The target is a PWI domain-containing protein from Rhabditida.

Target sequence: MQAMTAEERKKMIRDLIERIPTQKDDLFAYPIEWEFVDEDLVKSRVRPWVTKKIVEYIGEEEASLVDFVCDKVMAKSPPTKLLKDIAMVLDEEAEIFVVKMWRLLIYESESKRLGIPRSMGS

Starting nanobody (VHH), numbered sequentially along the chain: EVQLVESGGGLVRAGGSLRLSCAASLRTLFDIGATMGWFRQDPGKEREFVAAIGTARGSTSYPDSVKGRFTISKDNARNAVYLQMNNLKPEDTAVYYCAVKPLSRRGPDEYAYWGQGTQVTVSS

Backbone model:
């Protein structure tokens, strides 16, 4: 009858973040556990983040781009193919976007796999 | 290897018509949206804006020099934009280029991707 303590959760998160590669090529080669990147994860975690980033880069909401990206994540698209697909739309921001999104995907999928509780405020 | 390929150029007499095509190799330009435009250039001169279209909404823009004579359009199914040029004049002679302005670009003339161009020659 015990739940994960706040200290245990903090340690698990820190250890997870330390395992996420910092170099693009290593990040893109990371073997994502795609079974944990399901519709619920994408809808609750990935889509809100993508929506926010698109507004930051374009200056307005663009549902077609958000849908495209989320559909490609659900389809397990390689990050290099996704980058190529959106390069003409986001230009220089495309690589930054895909790199950051891949860090998010690794974090969220591994956090789910390890059973790390979500933050208290969410 | 995203490419823009222009076609439809040629020789035409003054008063005639031509239709230029720009085929894009990347469907996301049309599924998501971008600004696509036509520019023209004579040797030794600066490029001149000719027409633009938003591929999502279809909004168009033209300078006064071609307004009423040129029409830009799109065909999302064919990943293409077109420039219908009517009532052509000798001063319309130029190489015509298709170009893309990404959604993330903020400036009015920040076109980043260009085709190789197609020659239009209007004889007297």
């Amino acid at each position: 009858m015990q739940a994960m303590t706040a200290e245990e959760r903090k340690k698990m998160i820190r250890d997870l973040i330390e395992r996420i590669p910092t170099q693009k090529d290593d990040l893109f080669a990371y073997p994502i556990e795609w079974e944990f990147v399901d519709e619920d994860l994408v809808k609750s975690r990935v889509r809100p983040w993508v929506t926010k980033k698109i507004v930051e880069y374009i200056g307005e909401e663009e549902a077609s781009l958000v849908d495209f990206v989320c559909d490609k994540v659900m389809a397990k698209s390689p990050p290099t193919k996704l980058l190529k697909d959106i390069a003409m739309v986001l230009d220089e921001e495309a690589e930054i976007f895909v790199v950051k999104m891949w860090r998010l995907l690794i974090y969220e999928s591994e956090s789910k796999r390890l059973g790390i509780p979500r933050s208290m405020g969410s | 290897e995203v490419q823009l390929v222009e076609s439809g150029g040629g020789l035409v007499r003054a008063g005639g018509s031509l239709r230029l095509s720009c085929a894009a190799s990347l469907r996301t330009l049309f599924d998501i949206g971008a600004t696509m435009g036509w520019f023209r250039q004579d040797p030794g001169k600066e490029r001149e804006f000719v027409a633009a279209i938003g591929t999502a909404r279809g909004s168009t823009s033209y300078p006064d020099s071609v307004k009423g004579r040129f029409t830009i359009s799109k065909d999302n199914a064919r990943n293409a934009v077109y420039l219908q040029m009517n009532n052509l004049k000798p001063e319309d002679t130029a190489v015509y280029y298709c170009a893309v302005k990404p959604l993330s670009r903020r400036g009015p003339d920040e076109y980043a991707y260009w085709g190789q161009g197609t020659q239009v020659t209007v004889s007297s």

Every structure and binding outcome described here is predicted by computation rather than measured.

## Mutant 1: T28->S

T28->S, in the binder's CDR1, likely favors complex formation. The starting design cannot be placed reliably on the target, whereas S28 lies against target F68 and D85, both in helices, and hydrogen-bonds to the D85 backbone. Serine keeps threonine's hydroxyl without its methyl group, which suggests that space here is tight. This mutant becomes the baseline.

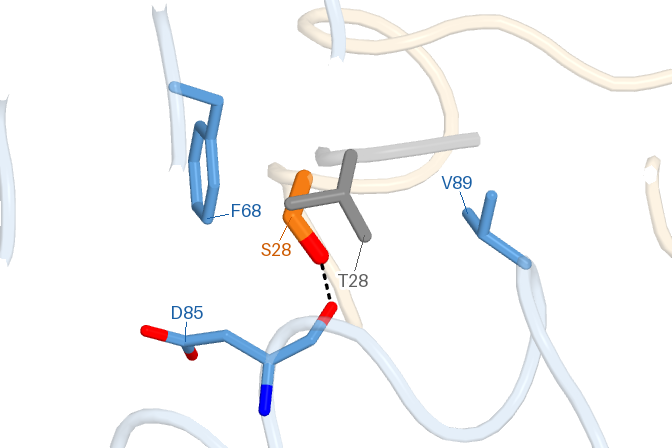
T28->S beside target F68, D85 and V89, with the old side chain gray, the new one orange and target residues blue. Throughout, dashed lines are the polar contacts of just the one model drawn; some don't hold up in repeat predictions, and the text doesn't count them.

## Mutant 2: L26->K + I32->V

Once L26->K + I32->V is introduced into CDR1, predicted binding weakens. In the baseline, L26 touches target D85, while I32 rests on target L65, F68 and V89 and hydrogen-bonds through its backbone to S64. The mutant has no dependable placement. Valine may cover that hydrophobic patch less well, but the lysine could also be responsible, and neither is kept.

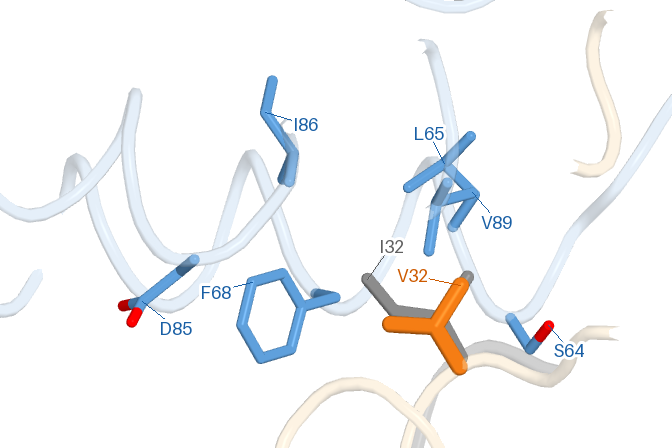
I32->V among target S64, L65, F68, D85, I86 and V89.

## Mutant 3: S28->E

As a variant of the baseline, S28->E is predicted to be a much weaker binder. Serine's fit against target F68 and D85 gives way to an uncertain complex. Glutamate is probably too long, and its charge may repel D85, so S28 stays.

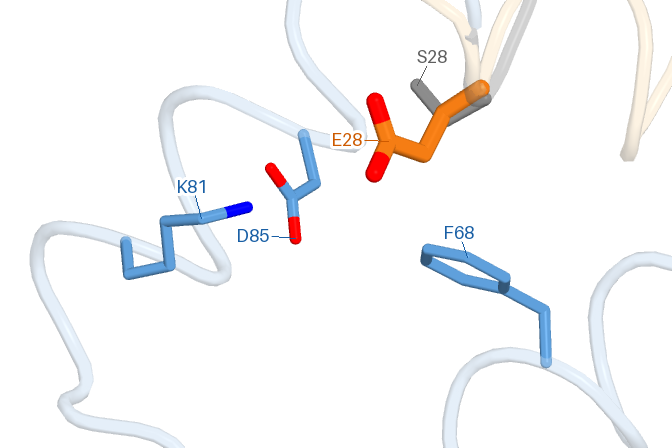
S28->E near target F68, K81 and D85.

## Mutant 4: L103->D + R105->I

L103->D + R105->I, in CDR3, likely disfavors complex formation strongly. Baseline L103 contacts target I58 and V89 and shares a main-chain hydrogen bond with V89, while R105 forms a salt bridge with target D91. The mutant cannot be positioned with confidence and is discarded. Putting a charge on a hydrophobic surface and removing an ion pair are both plausible causes.

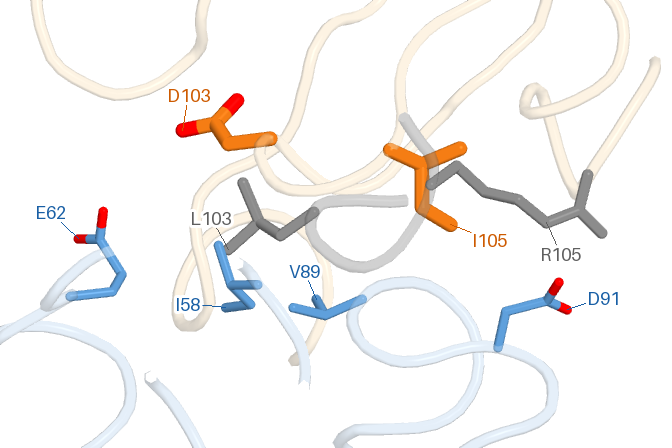
L103->D + R105->I overlaid on the baseline complex, with target I58, E62, V89 and D91.

## Mutant 5: Y113->F

With Y113->F in CDR3, the modelled binder becomes neither tighter nor weaker. The ring still meets target M88 and D91, but the hydrogen bonds to D91 and the A87 backbone disappear. Ring packing may matter more than the hydroxyl, or a new hydrogen bond from binder S104 to target E93 may compensate. The baseline retains Y113.

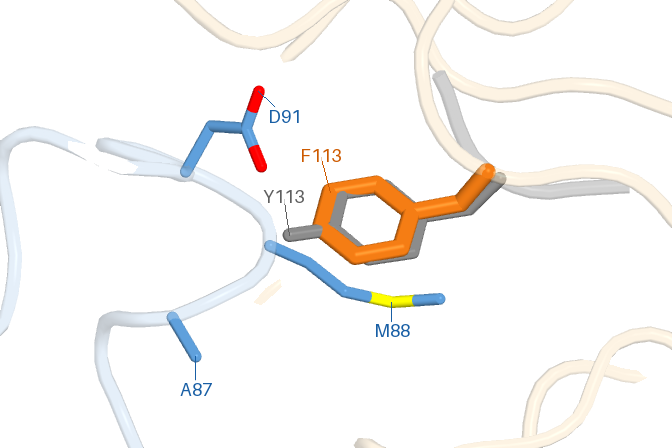
Y113->F beside target A87, M88 and D91.

## Mutant 6: S28->V

Relative to the baseline, S28->V is expected to bind more weakly. No well-defined complex emerges, and serine is retained. Valine is branched like threonine and has no hydroxyl to offer the target D85 backbone, so both shape and polarity may count against it.

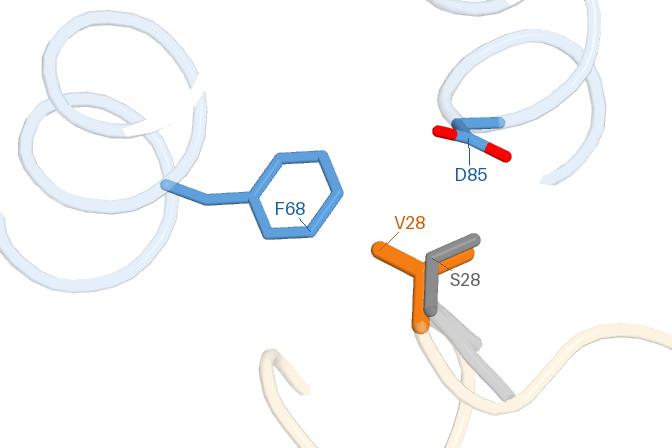
S28->V next to target F68 and D85.

## Mutant 7: A34->V

A34->V, in CDR1, likely promotes complex formation. Alanine makes no consistent contact, whereas valine reaches target V89, which binder I32 and L103 already touch. The added methyl groups appear to fill out this hydrophobic cluster, and V34 joins the baseline.

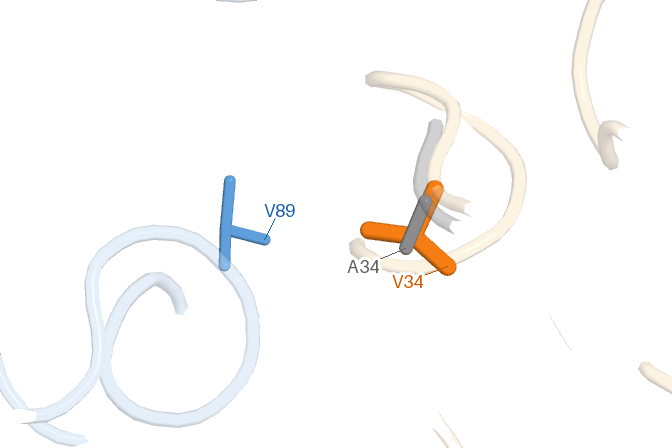
A34->V with target V89.

## Mutant 8: D31->E + R105->H

Once D31->E + R105->H is introduced, the binder is predicted to become tighter. In CDR1, E31 lies against target F68 as aspartate did. In CDR3, H105 replaces the salt bridge to target D91 with packing against it and hydrogen bonds to D91 and E92. The ion pair thus seems dispensable, although the gain cannot be assigned to either change. Both are carried forward.

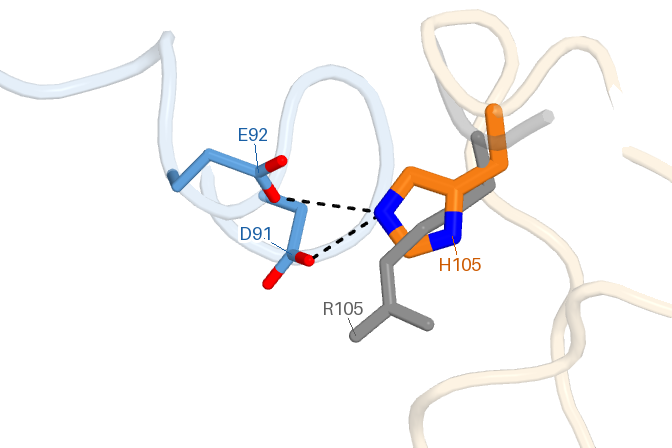
R105->H beside target D91 and E92.

## Mutant 9: S104->T + P108->R

As a variant of the baseline, S104->T + P108->R, in CDR3, is a stronger binder in the predictions. T104 preserves serine's contact with target L90 and the hydrogen bond to its backbone, and also reaches target Y57. Neither proline nor arginine at 108 engages the target consistently.

Nearby, binder L103 gains contact with target E62, and binder R106 exchanges a hydrogen bond to the target I58 backbone for salt bridges with E60 and E62. Binder H105 loses its bond to target E92. The loop seems to settle differently, through either change or both, and the pair enters the baseline.

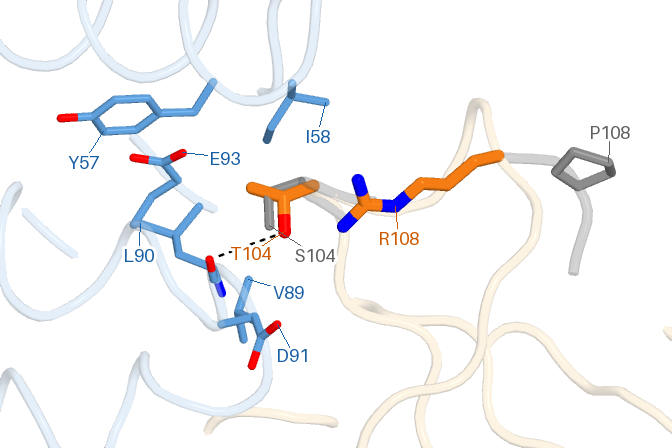
S104->T + P108->R with target Y57, I58, V89, L90, D91 and E93.

## Mutant 10: P102->Y

P102->Y, in CDR3, likely hinders complex formation severely. Proline sits against target M88 and D91, while the tyrosine mutant finds no convincing binding mode. The large ring may not fit, or the loop may need proline's rigidity. P102 remains.

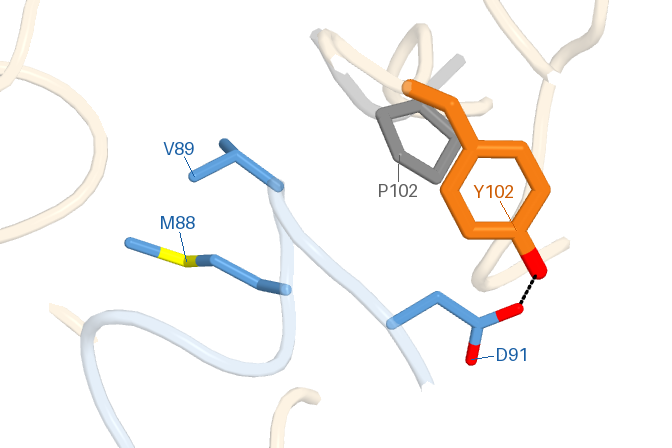
P102->Y near target M88, V89 and D91.

## Mutant 11: L103->D + T104->I

After L103->D + T104->I is introduced, computed binding becomes far weaker. Baseline L103 touches target I58, E62 and V89, and T104 touches Y57 and L90, but the mutant's placement is unresolved and it is rejected. Aspartate again suits the hydrophobic surface poorly and may repel E62, though isoleucine's bulk and missing hydroxyl could contribute.

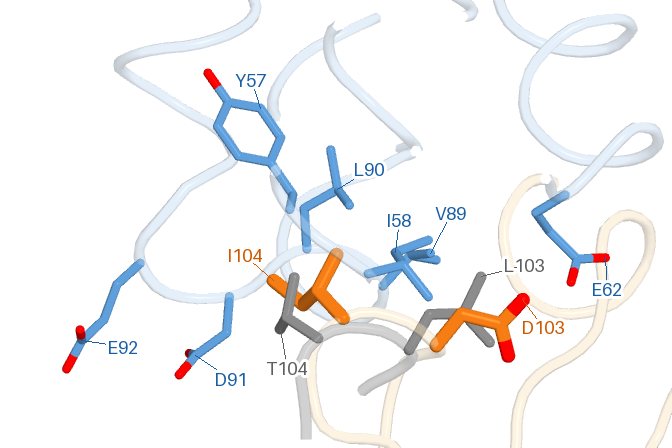
L103->D + T104->I overlaid on the baseline complex, with target Y57, I58, E62, V89 and L90.

## Mutant 12: E31->D + L103->M

Compared with the baseline, E31->D + L103->M is a weaker predicted binder. D31 still meets target F68, and M103 reproduces leucine's contacts, but binder R106 loses its salt bridge to target E62. The contacts do not reveal which change is responsible, and neither is adopted.

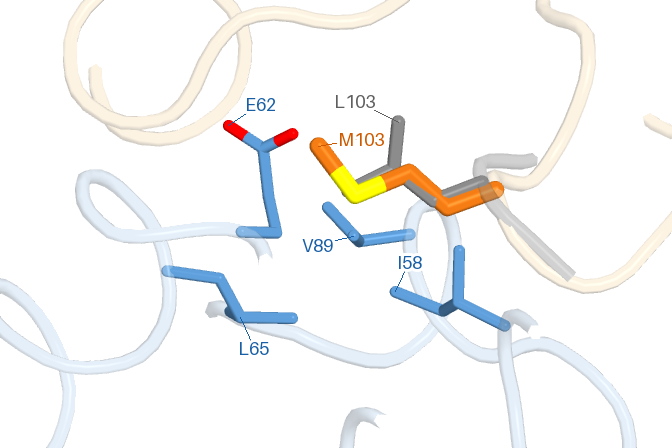
L103->M among target I58, E62, L65 and V89.

## Mutant 13: L26->F + L29->Y

L26->F + L29->Y, in CDR1, likely disfavors complex formation by a wide margin. Position 26 moves from target K84, its current partner, to M88, which position 29 continues to touch. Binder S28, V100 and L103 lose their packing against target D85, M88 and E62, respectively. The aromatic rings may crowd M88 and displace both loops, so the leucines stay.

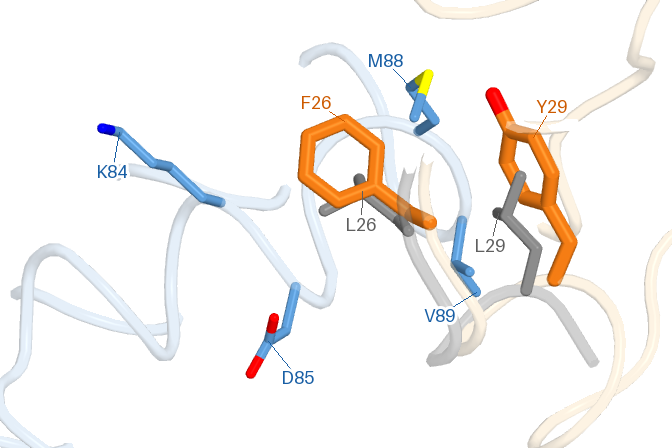
L26->F + L29->Y beside target K84, D85, M88 and V89.

## Mutant 14: S28->F + V34->L

Once S28->F + V34->L is introduced, the binder is expected to become much weaker. F28 touches target F68, D85 and V89 but lacks serine's hydrogen bond, and L34 only grazes V89. Binder E31 and I32 leave target F68, and I32 loses its bond to target S64. Despite new contacts elsewhere, the added bulk appears to push CDR1 out of position. The baseline is unchanged.

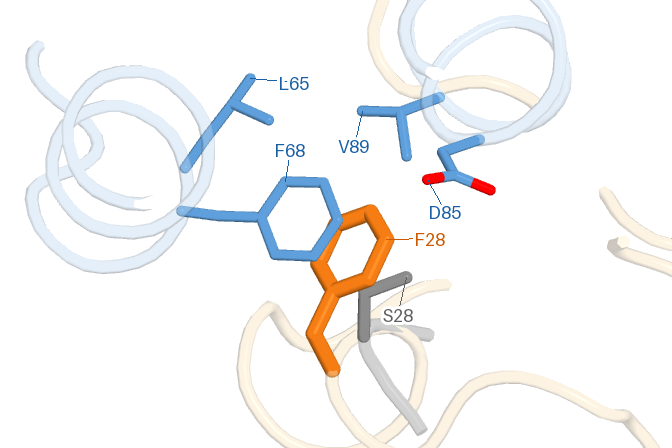
S28->F with the previous binder overlaid on the new complex, near target L65, F68, D85 and V89.

## Mutant 15: L29->V + P102->G

As a variant of the baseline, L29->V + P102->G is modelled as a far weaker binder. V29 keeps contact with target M88, but G102 gives up proline's packing for a backbone hydrogen bond to target D91. Binder T104 switches its hydrogen bond from target L90 to D91, and binder S28 and L103 no longer pack against target D85 and E62, respectively. Glycine may loosen CDR3, although its effect is not isolated. Both changes are dropped.

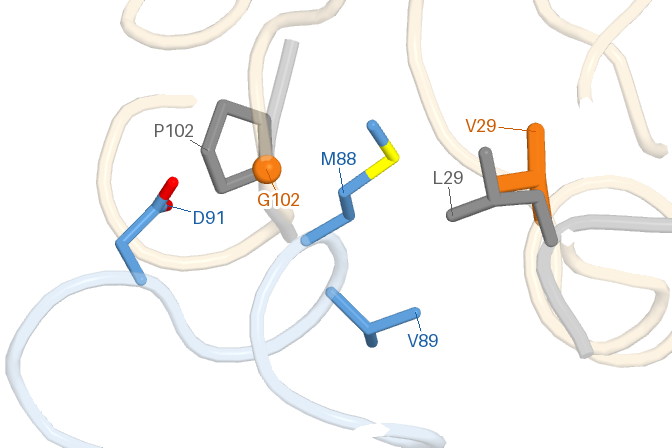
L29->V + P102->G near target M88, V89 and D91.

## Mutant 16: L103->Y + A112->G

L103->Y + A112->G, in CDR3, likely disfavors complex formation. Y103 keeps leucine's contacts and adds target L65, yet binder T104 loses target Y57, and G112 lacks alanine's marginal contact with target D91. Either the larger ring or the more flexible backbone may unsettle the loop, and the baseline stands.

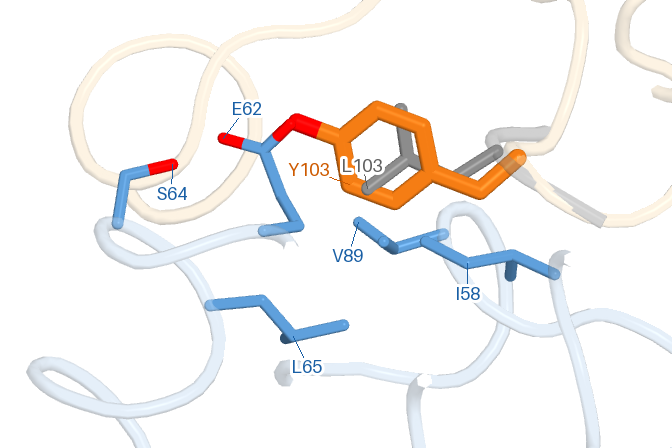
L103->Y among target I58, E62, S64, L65 and V89.

## What the target favors

The best design is mutant 9, which carries T28->S + D31->E + A34->V + S104->T + R105->H + P108->R. It has a confidently modelled interface and is predicted to bind far better than the starting nanobody.

Final sequence: EVQLVESGGGLVRAGGSLRLSCAASLRSLFEIGVTMGWFRQDPGKEREFVAAIGTARGSTSYPDSVKGRFTISKDNARNAVYLQMNNLKPEDTAVYYCAVKPLTHRGRDEYAYWGQGTQVTVSS

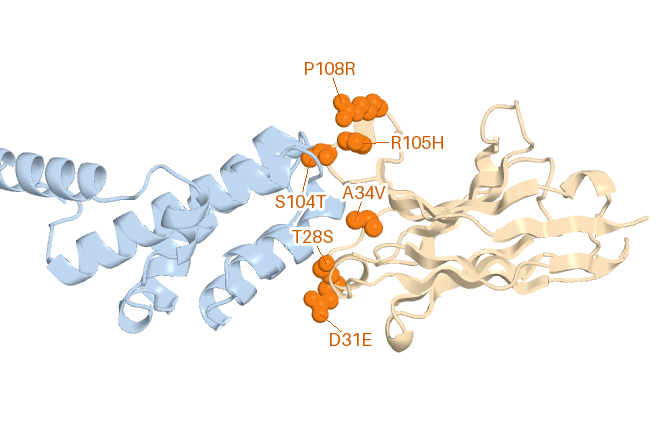
The final complex, with the target pale blue, the binder pale orange and side chains that differ from the start as orange spheres.

In CDR1, the predictions favor a small hydroxyl-bearing residue at 28, against target F68 and D85, where serine outperforms threonine, valine and glutamate. Medium-sized aliphatic side chains suit the surrounding surface: binder I32 on target L65, F68 and V89, V34 on V89, L29 on M88 and L26 on K84. Binder E31 adds contact with F68.

In CDR3, they favor proline at 102 and an aromatic ring at 113 against target M88 and D91, with leucine at 103 on target I58 and V89. Polar residues complete the interface: binder T104 bonds to the target L90 backbone, H105 bonds to D91, and a positive R106 pairs with the acidic loop residues E60 and E62.

The predictions argue against branching or negative charge at binder position 28 and tyrosine at 102. On the less direct evidence of paired changes, they also discourage new aromatic bulk in CDR1, glycine at 102 and replacement of L103, especially by aspartate.